Biochemist: How does a nanobody hold a site that mixes greasy side chains, exposed loop backbone and charges of both signs? That is the problem posed by PqrA, a probable transcription factor from Proteus vulgaris.

The target sequence is MAENVVNDILKWLETQLQRNEGIKIDTIANKSGYSKWHLQRIFKDFKGCTLGEYVRKRRLLEAAKSLQEKDMSILDIALMYGFSSQATFTRIFKKHFNTTPAKFRENGTMPDTHCFMSCETH

The starting nanobody is QVQLQESGGGLVQPGGSLRLSCAASGFTLGDSQMYWVRQAPEKGLEWVSTILPGGGNTYYKDSVKGRFTVSRDNAKNTLYLQMNSLKPEDAAQYYCAANLDSDDYIGTYRGQGTQVTVSS

The two are predicted to dock like this:
Amino acid sequence: MAENVVNDILKWLETQLQRNEGIKIDTIANKSGYSKWHLQRIFKDFKGCTLGEYVRKRRLLEAAKSLQEKDMSILDIALMYGFSSQATFTRIFKKHFNTTPAKFRENGTMPDTHCFMSCETH
Amino acid sequence: QVQLQESGGGLVQPGGSLRLSCAASGFTLGDSQMYWVRQAPEKGLEWVSTILPGGGNTYYKDSVKGRFTVSRDNAKNTLYLQMNSLKPEDAAQYYCAANLDSDDYIGTYRGQGTQVTVSS
Repeated sequence: MAENVVNDILKWLETQLQRNEGIKIDTIANKSGYSKWHLQRIFKDFKGCTLGEYVRKRRLLEAAKSLQEKDMSILDIALMYGFSSQATFTRIFKKHFNTTPAKFRENGTMPDTHCFMSCETH
Repeated sequence: QVQLQESGGGLVQPGGSLRLSCAASGFTLGDSQMYWVRQAPEKGLEWVSTILPGGGNTYYKDSVKGRFTVSRDNAKNTLYLQMNSLKPEDAAQYYCAANLDSDDYIGTYRGQGTQVTVSS
């Protein structure tokens, strides 16, 4: 069923992201028996975003952790997590966290991961 | 088909130098943001250096600035890290990485790494 496939993809993605590994779509296609195109469509239909958008959002959550745990500049954290500039990082961070990286570092509270990663809930 | 193959690691004395290489295949290295990251025992992954696509602006972790230099050769599709004045705290498994967001790849792809050991 499509919902079970998406849930399996999410579990596998989380494991790979905890290991800081990239995701090859062919690997998921082989495990599920679906084409790459069909997996992307199913994922977008159930989550409201592409696999790439989901992965980027998950990495943004890791960047938020680093803002509070590491003594690194905002620019260095942005580059570490795959953003090409501090301006881009700040804009995307504000979109998802409703505050700047600097303010989050000082006074932010890490959100619940499940709620944060839900593209369709509330 | 994306592959990153690191090489050039080894044993070096404090103050010594190593040059790491990362051969890329399956994508054009010069069009991607490329990184060096490292992992010491009992530590998480630590960012070391970044080189941007196009003009090739470079960035470094503060503790390696002035000692490490990242570069690339687009004709050879290869990324380099020149490490000078190595310290014991630089000992780690070093990985090159690319942020690939394509039809076939999502997220950061990292090679298998090359070991750098610094001891007297």

Structural biologist: Every structure and binding outcome here comes from computation, with no measurement behind it. Numbering runs sequentially along each chain, without an antibody scheme. Initially, the binder's CDR3 loop pairs with the backbone of target Gly22, Ile23 and Ile25, while its framework Trp47 rests against target Met72, Asp76 and Met80.

Biochemist: In the first trial, does the binder edit T108F make it bind less or more avidly?

Structural biologist: More avidly, by prediction, so it becomes the best design so far. This CDR3 position loses its hydrogen bond to target Arg59 but keeps the backbone pairing with Gly22, and the ring meets target Asn20. Binder Tyr35 also gains a bond to the backbone of target Leu79, which may contribute.

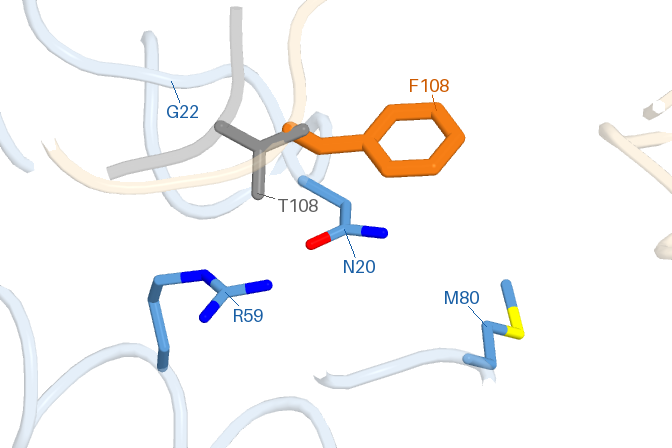
T108F, with the old side chain gray, the new one orange, and target Asn20, Gly22 and Arg59 blue. The close-ups each come from a single predicted structure, whose polar contacts are dashed; a bond that most other predictions lack is treated as absent in the text.

Biochemist: Can I order Q33Y/D103E/F108T without worrying about losing binding?

Structural biologist: No, predicted binding drops sharply. Binder Gln33, in CDR1, had bonded to the backbone of target Leu79, Asp103 had grazed target Ile25, and Phe108 had met target Asn20. The variant has no reliable placement, so contacts cannot explain the loss.

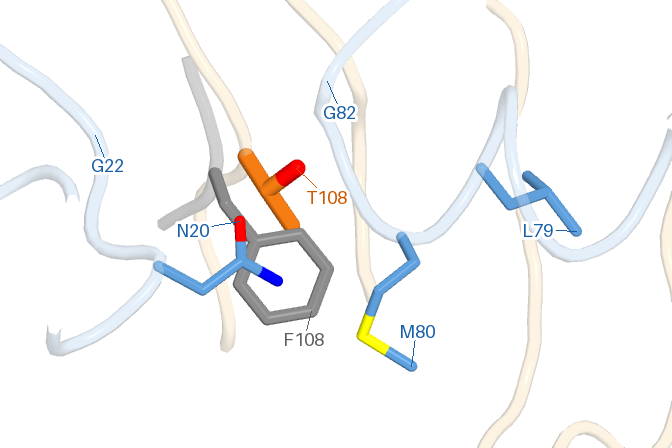
F108T, with target Asn20, Gly22 and Leu79.

Biochemist: Were the binder to carry D101Y, how would it fare?

Structural biologist: Likely worse than the best design so far. Binder Asp101 forms a salt bridge with target Arg56; tyrosine lies against that arginine and hydrogen-bonds to target Arg59. I infer that the charge pair is worth more.

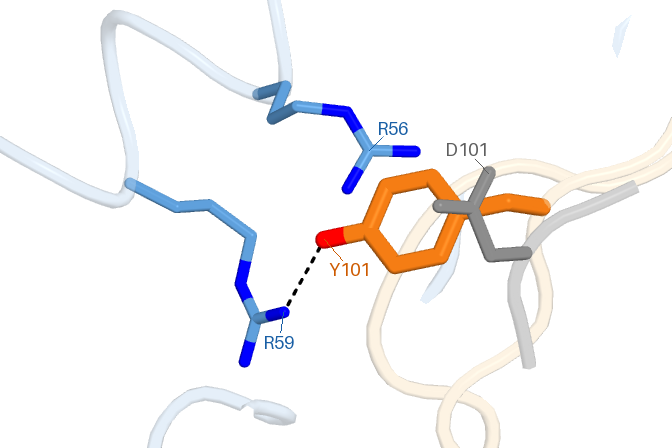
D101Y, with target Arg56 and Arg59.

Biochemist: Could Q33Y/N99I/D103E/F108T cost the binder some grip?

Structural biologist: No, the modelled grip tightens, and all four edits carry forward. Binder Tyr33 keeps the bond to target Leu79 and adds packing there and on Gly82. Binder Ile99 leans on target Arg59, where asparagine made a hydrogen bond. Only N99I separates this from the second trial, so it makes the difference in this combination.

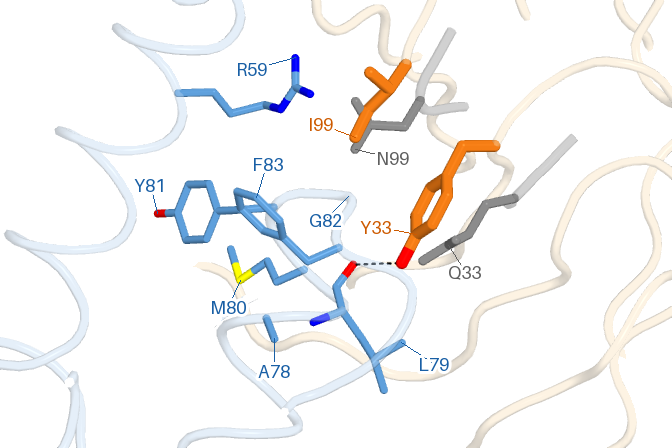
Q33Y/N99I, with target Arg59, Leu79 and Gly82.

Biochemist: True or false: Y33I/I99F/D101E/T108D would boost affinity.

Structural biologist: False; predicted affinity stays about level, and the edits are not kept. Binder Ile33 loses the bond to target Leu79 and shifts to Phe83 and Ser84. Binder Phe99 spreads over target Val55, Arg56 and Arg59, while binder Glu101 and Asp108 each pair with one of those arginines. Gains and losses may cancel.

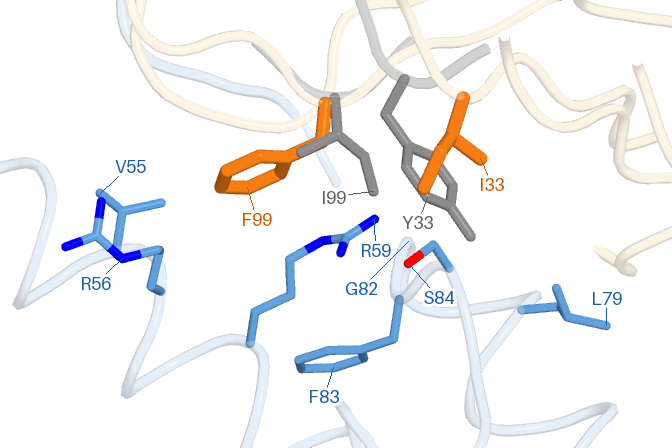
Y33I/I99F, with target Val55, Arg56, Arg59, Phe83 and Ser84.

Biochemist: Does Y33I alone bind less or more avidly?

Structural biologist: Far less avidly, the prediction says, with no dependable pose. Isoleucine has neither a ring to lay over target Gly82 nor a hydroxyl to offer Leu79. The accompanying edits in the previous trial apparently compensate for that.

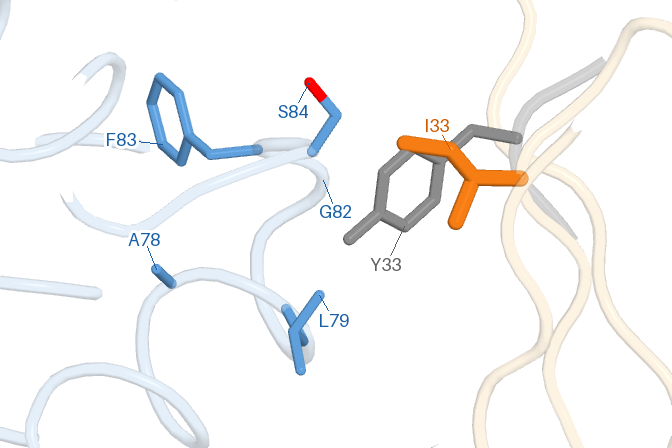
Y33I, with target Leu79, Gly82 and Phe83.

Biochemist: Can I order G30R/Y33Q/N57T without risking binding?

Structural biologist: No, expect a large drop. Binder positions 30 and 57 make no lasting contact before or after. Gln33 still bonds to target Leu79 but stops packing against it, and binder Ile99 slips from target Arg59 to Gly82. These small shifts do not fully explain the loss.

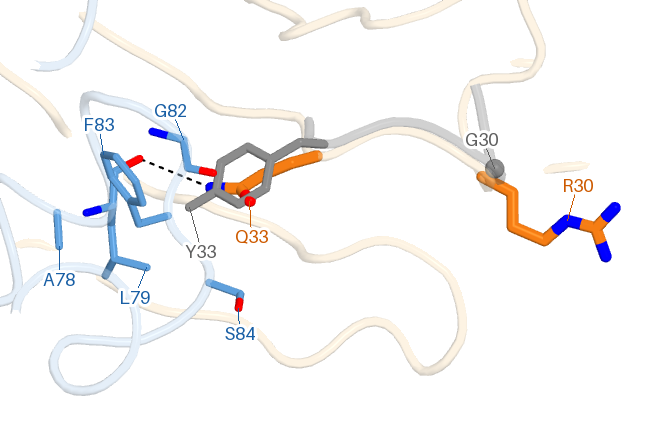
G30R/Y33Q, with target Leu79 and Gly82.

Biochemist: How would a binder carrying Y33T fare?

Structural biologist: Far worse in the prediction, which finds no settled complex. Threonine has a hydroxyl, but is probably too short to reach the backbone of target Leu79 as tyrosine does.

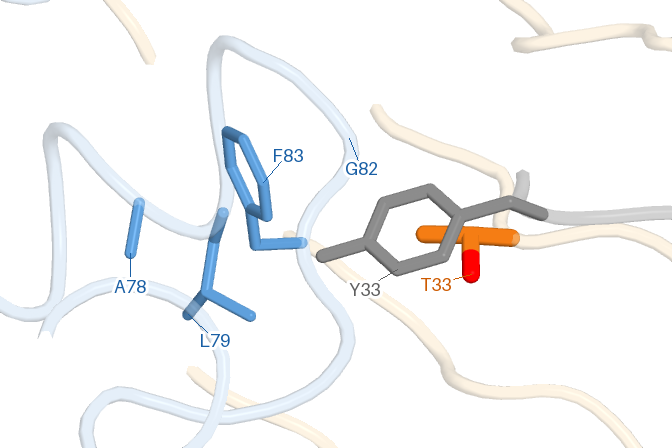
Y33T, with target Ala78, Leu79 and Gly82.

Biochemist: Could G30R/S32A/Y33R/S102N cost some grip?

Structural biologist: Yes, the computed grip loosens greatly, and the placement becomes uncertain. Of the binder residues replaced, only Tyr33 had steady target contacts. Its loss is the natural suspect, though this trial does not isolate it.

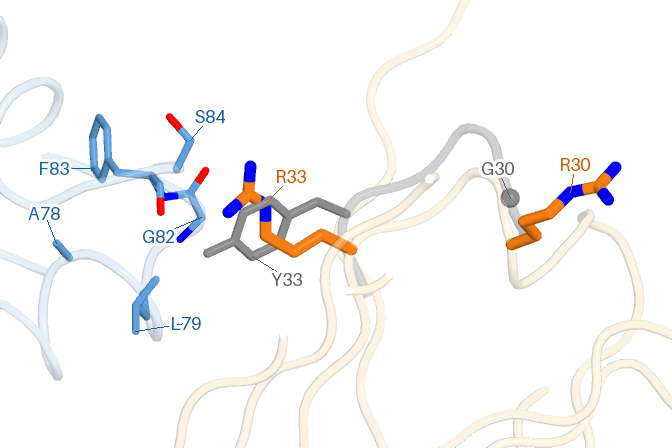
G30R/Y33R, with target Leu79, Gly82 and Ser84.

Biochemist: True or false: Y59H/I99W/I106S would raise affinity.

Structural biologist: False; predicted affinity falls steeply, with no trustworthy pose. Binder Tyr59 had touched target Leu79, Ile99 had touched target Arg59, and Ile106 had nestled among target Ile25, Leu51, Gly52 and Val55. Serine seems ill suited to that greasy patch, and tryptophan may crowd its surroundings, but the effects cannot be separated.

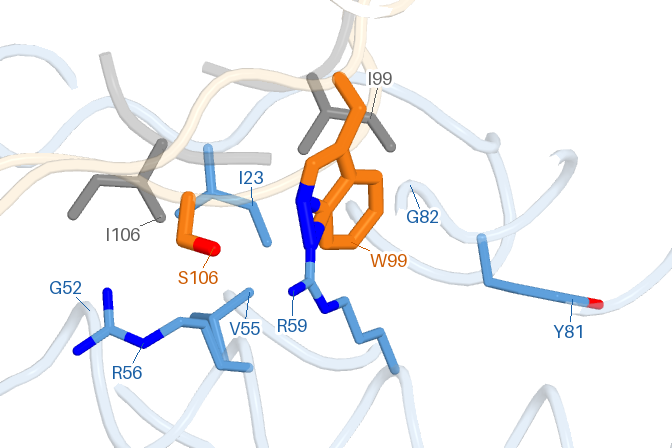
I99W/I106S, with target Gly52, Val55 and Arg59.

Biochemist: Does the D104E variant bind less or more avidly?

Structural biologist: About equally, as modelled, so Asp104 stays. Glutamate preserves the backbone pairing with target Ile25, but loses the salt bridge to Lys36 and approaches the target's negative Asp26. That suggests this bridge is dispensable.

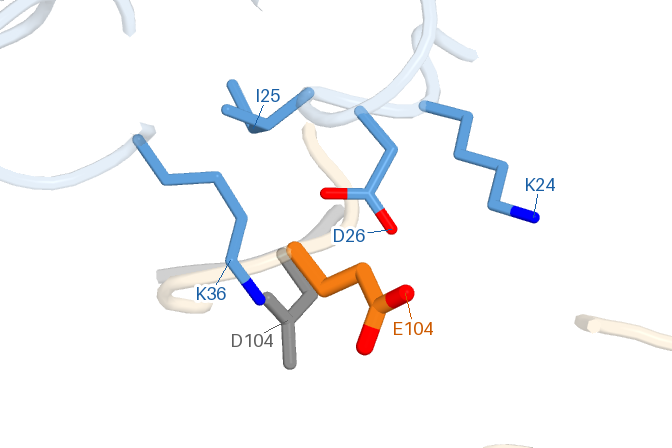
D104E, with target Ile25, Asp26 and Lys36.

Biochemist: Can I order E103F/I106L/T108R without losing binding?

Structural biologist: Yes, predicted binding improves slightly, making this the best design so far. Binder Phe103 lies against target Lys36 and Trp37, where glutamate only brushed the surface. Leu106 keeps the hydrophobic contacts and adds packing on target Ile23. Arg108 hydrogen-bonds to target Asn20, runs along Arg59 and Tyr81, and forms a salt bridge with Glu62. No single edit can claim the gain.

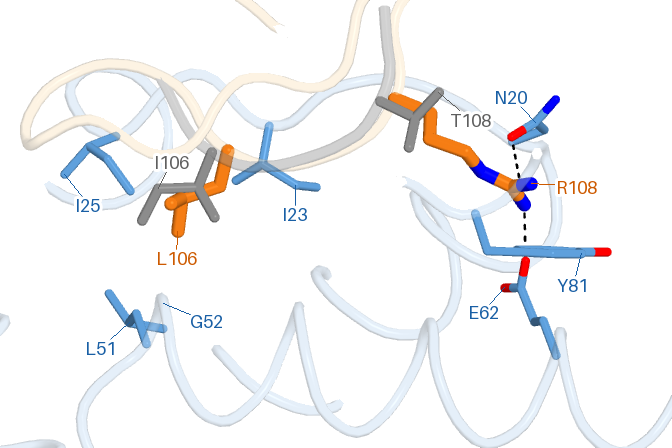
I106L/T108R, with target Asn20, Ile23, Glu62 and Tyr81.

Biochemist: Were it to carry Y33L/F103P/D104E/L106I, how would it fare?

Structural biologist: Likely far worse, with no credible complex predicted. Binder Tyr33 now bonds to the backbone of both target Leu79 and Phe83, which a leucine side chain cannot do. Proline removes the aromatic ring beside target Trp37 and may distort CDR3. Binder Glu104 and Ile106 are lesser suspects, having been tolerated earlier.

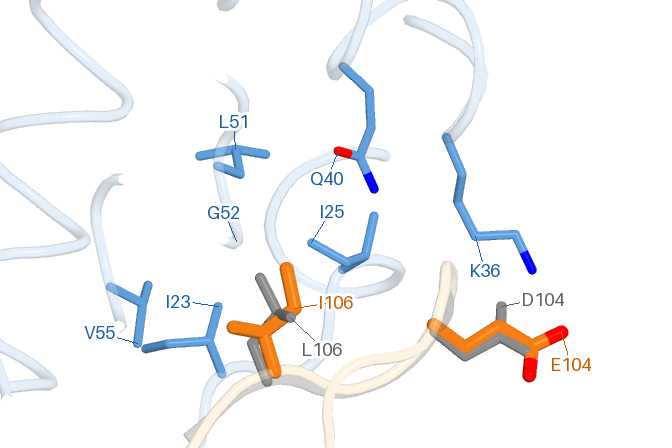
D104E/L106I, with target Ile23, Ile25, Lys36 and Val55.

Biochemist: Could Y33I/I99F/L106I cost it some grip?

Structural biologist: Yes, the predicted grip loosens greatly. Binder Ile33 touches target Ser84 but makes neither of tyrosine's hydrogen bonds, and Ile106 gives up packing on target Ile23. Although Phe99 adds contact with target Gly82, the salt bridges from binder Asp101 to target Arg56 and from binder Arg108 to target Glu62 both disappear. The damage seems to spread beyond the edited positions.

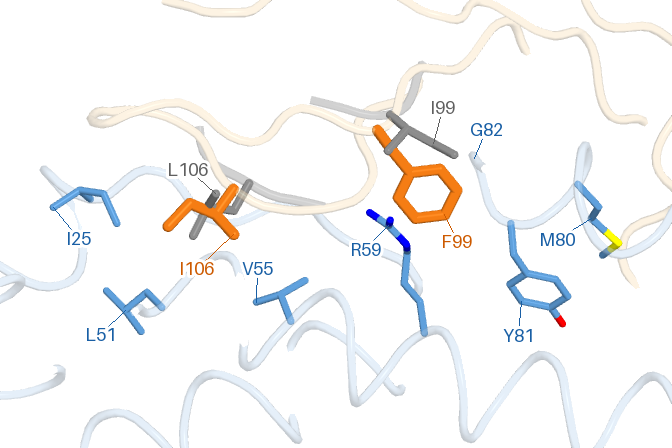
I99F/L106I, with target Ile25, Val55, Arg59 and Tyr81.

Biochemist: True or false: Y33E/F103V/Y109H would boost affinity.

Structural biologist: False; computed affinity goes far down. Three binder aromatics are replaced, including Tyr109, which had covered target Gly22 and bonded to the backbone of Ile23. Lost packing is a plausible cause, but the new pose is too uncertain to tell.

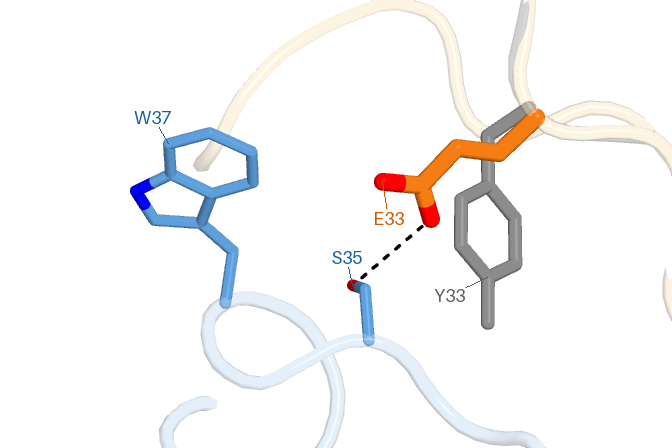
Y33E, with the old binder laid onto the new pose and target Ser35 and Trp37 drawn.

Biochemist: Does L52Q make it bind less or more avidly?

Structural biologist: Probably less avidly, by prediction, so Leu52 stays in CDR2. Glutamine keeps the contact with target Ser84 and adds a hydrogen bond to its backbone, but binder Arg108 loses its bridge to target Glu62. That loss may outweigh the new bond.

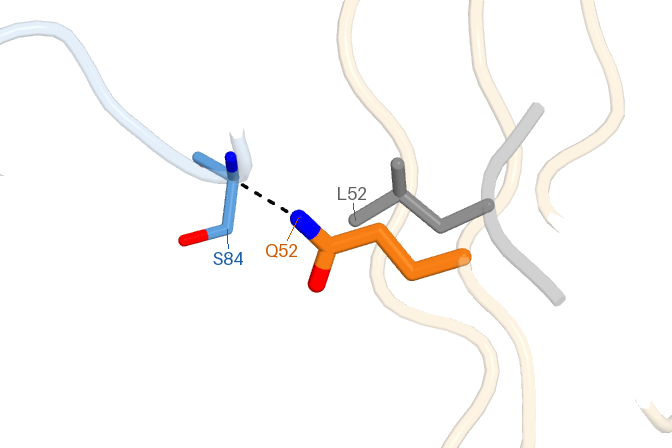
L52Q, with target Ser84.

Biochemist: Which design is best overall?

Structural biologist: The one carrying Q33Y/N99I/D103F/I106L/T108R relative to the start. It is predicted to bind far better than the starting nanobody, with moderate confidence in the interface.

Its sequence is QVQLQESGGGLVQPGGSLRLSCAASGFTLGDSYMYWVRQAPEKGLEWVSTILPGGGNTYYKDSVKGRFTVSRDNAKNTLYLQMNSLKPEDAAQYYCAAILDSFDYLGRYRGQGTQVTVSS

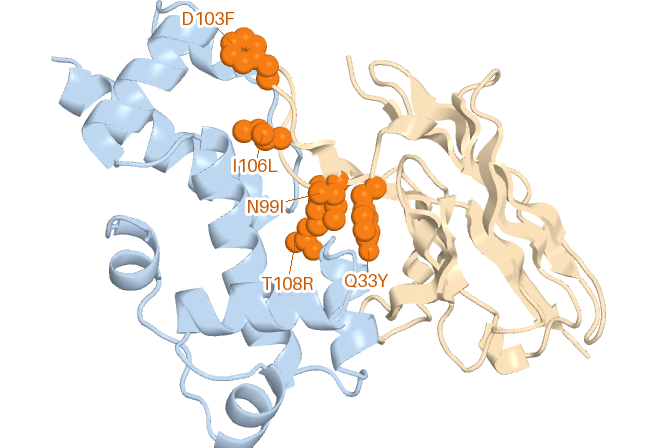
The whole final complex, with the target pale blue, the binder pale orange, and side chains that differ from the start as orange spheres.

Biochemist: So what does this target want from a binder?

Structural biologist: The predictions favor a CDR3 whose positions 104, 106 and 108 pair with the backbone of target Ile25, Ile23 and Gly22. They favor leucine or isoleucine at binder 106 for the greasy patch around target Leu51 and Val55, isoleucine at 99 against target Arg59, and an acid at 101 for target Arg56. Binder Phe103 and Arg108 bring a slight gain together with Leu106. In CDR1, they favor tyrosine at 33, whose ring and hydroxyl suit the target backbone from Leu79 to Phe83. Binder Trp47 and Tyr59 also cover target Leu79, though neither is tested alone.

They disfavor replacing binder Tyr33, which is very costly in all but one combination, as well as trading the acid at 101 for tyrosine and, probably, putting glutamine at 52. A small polar residue at 106 is also suspect, although it appears only alongside other edits.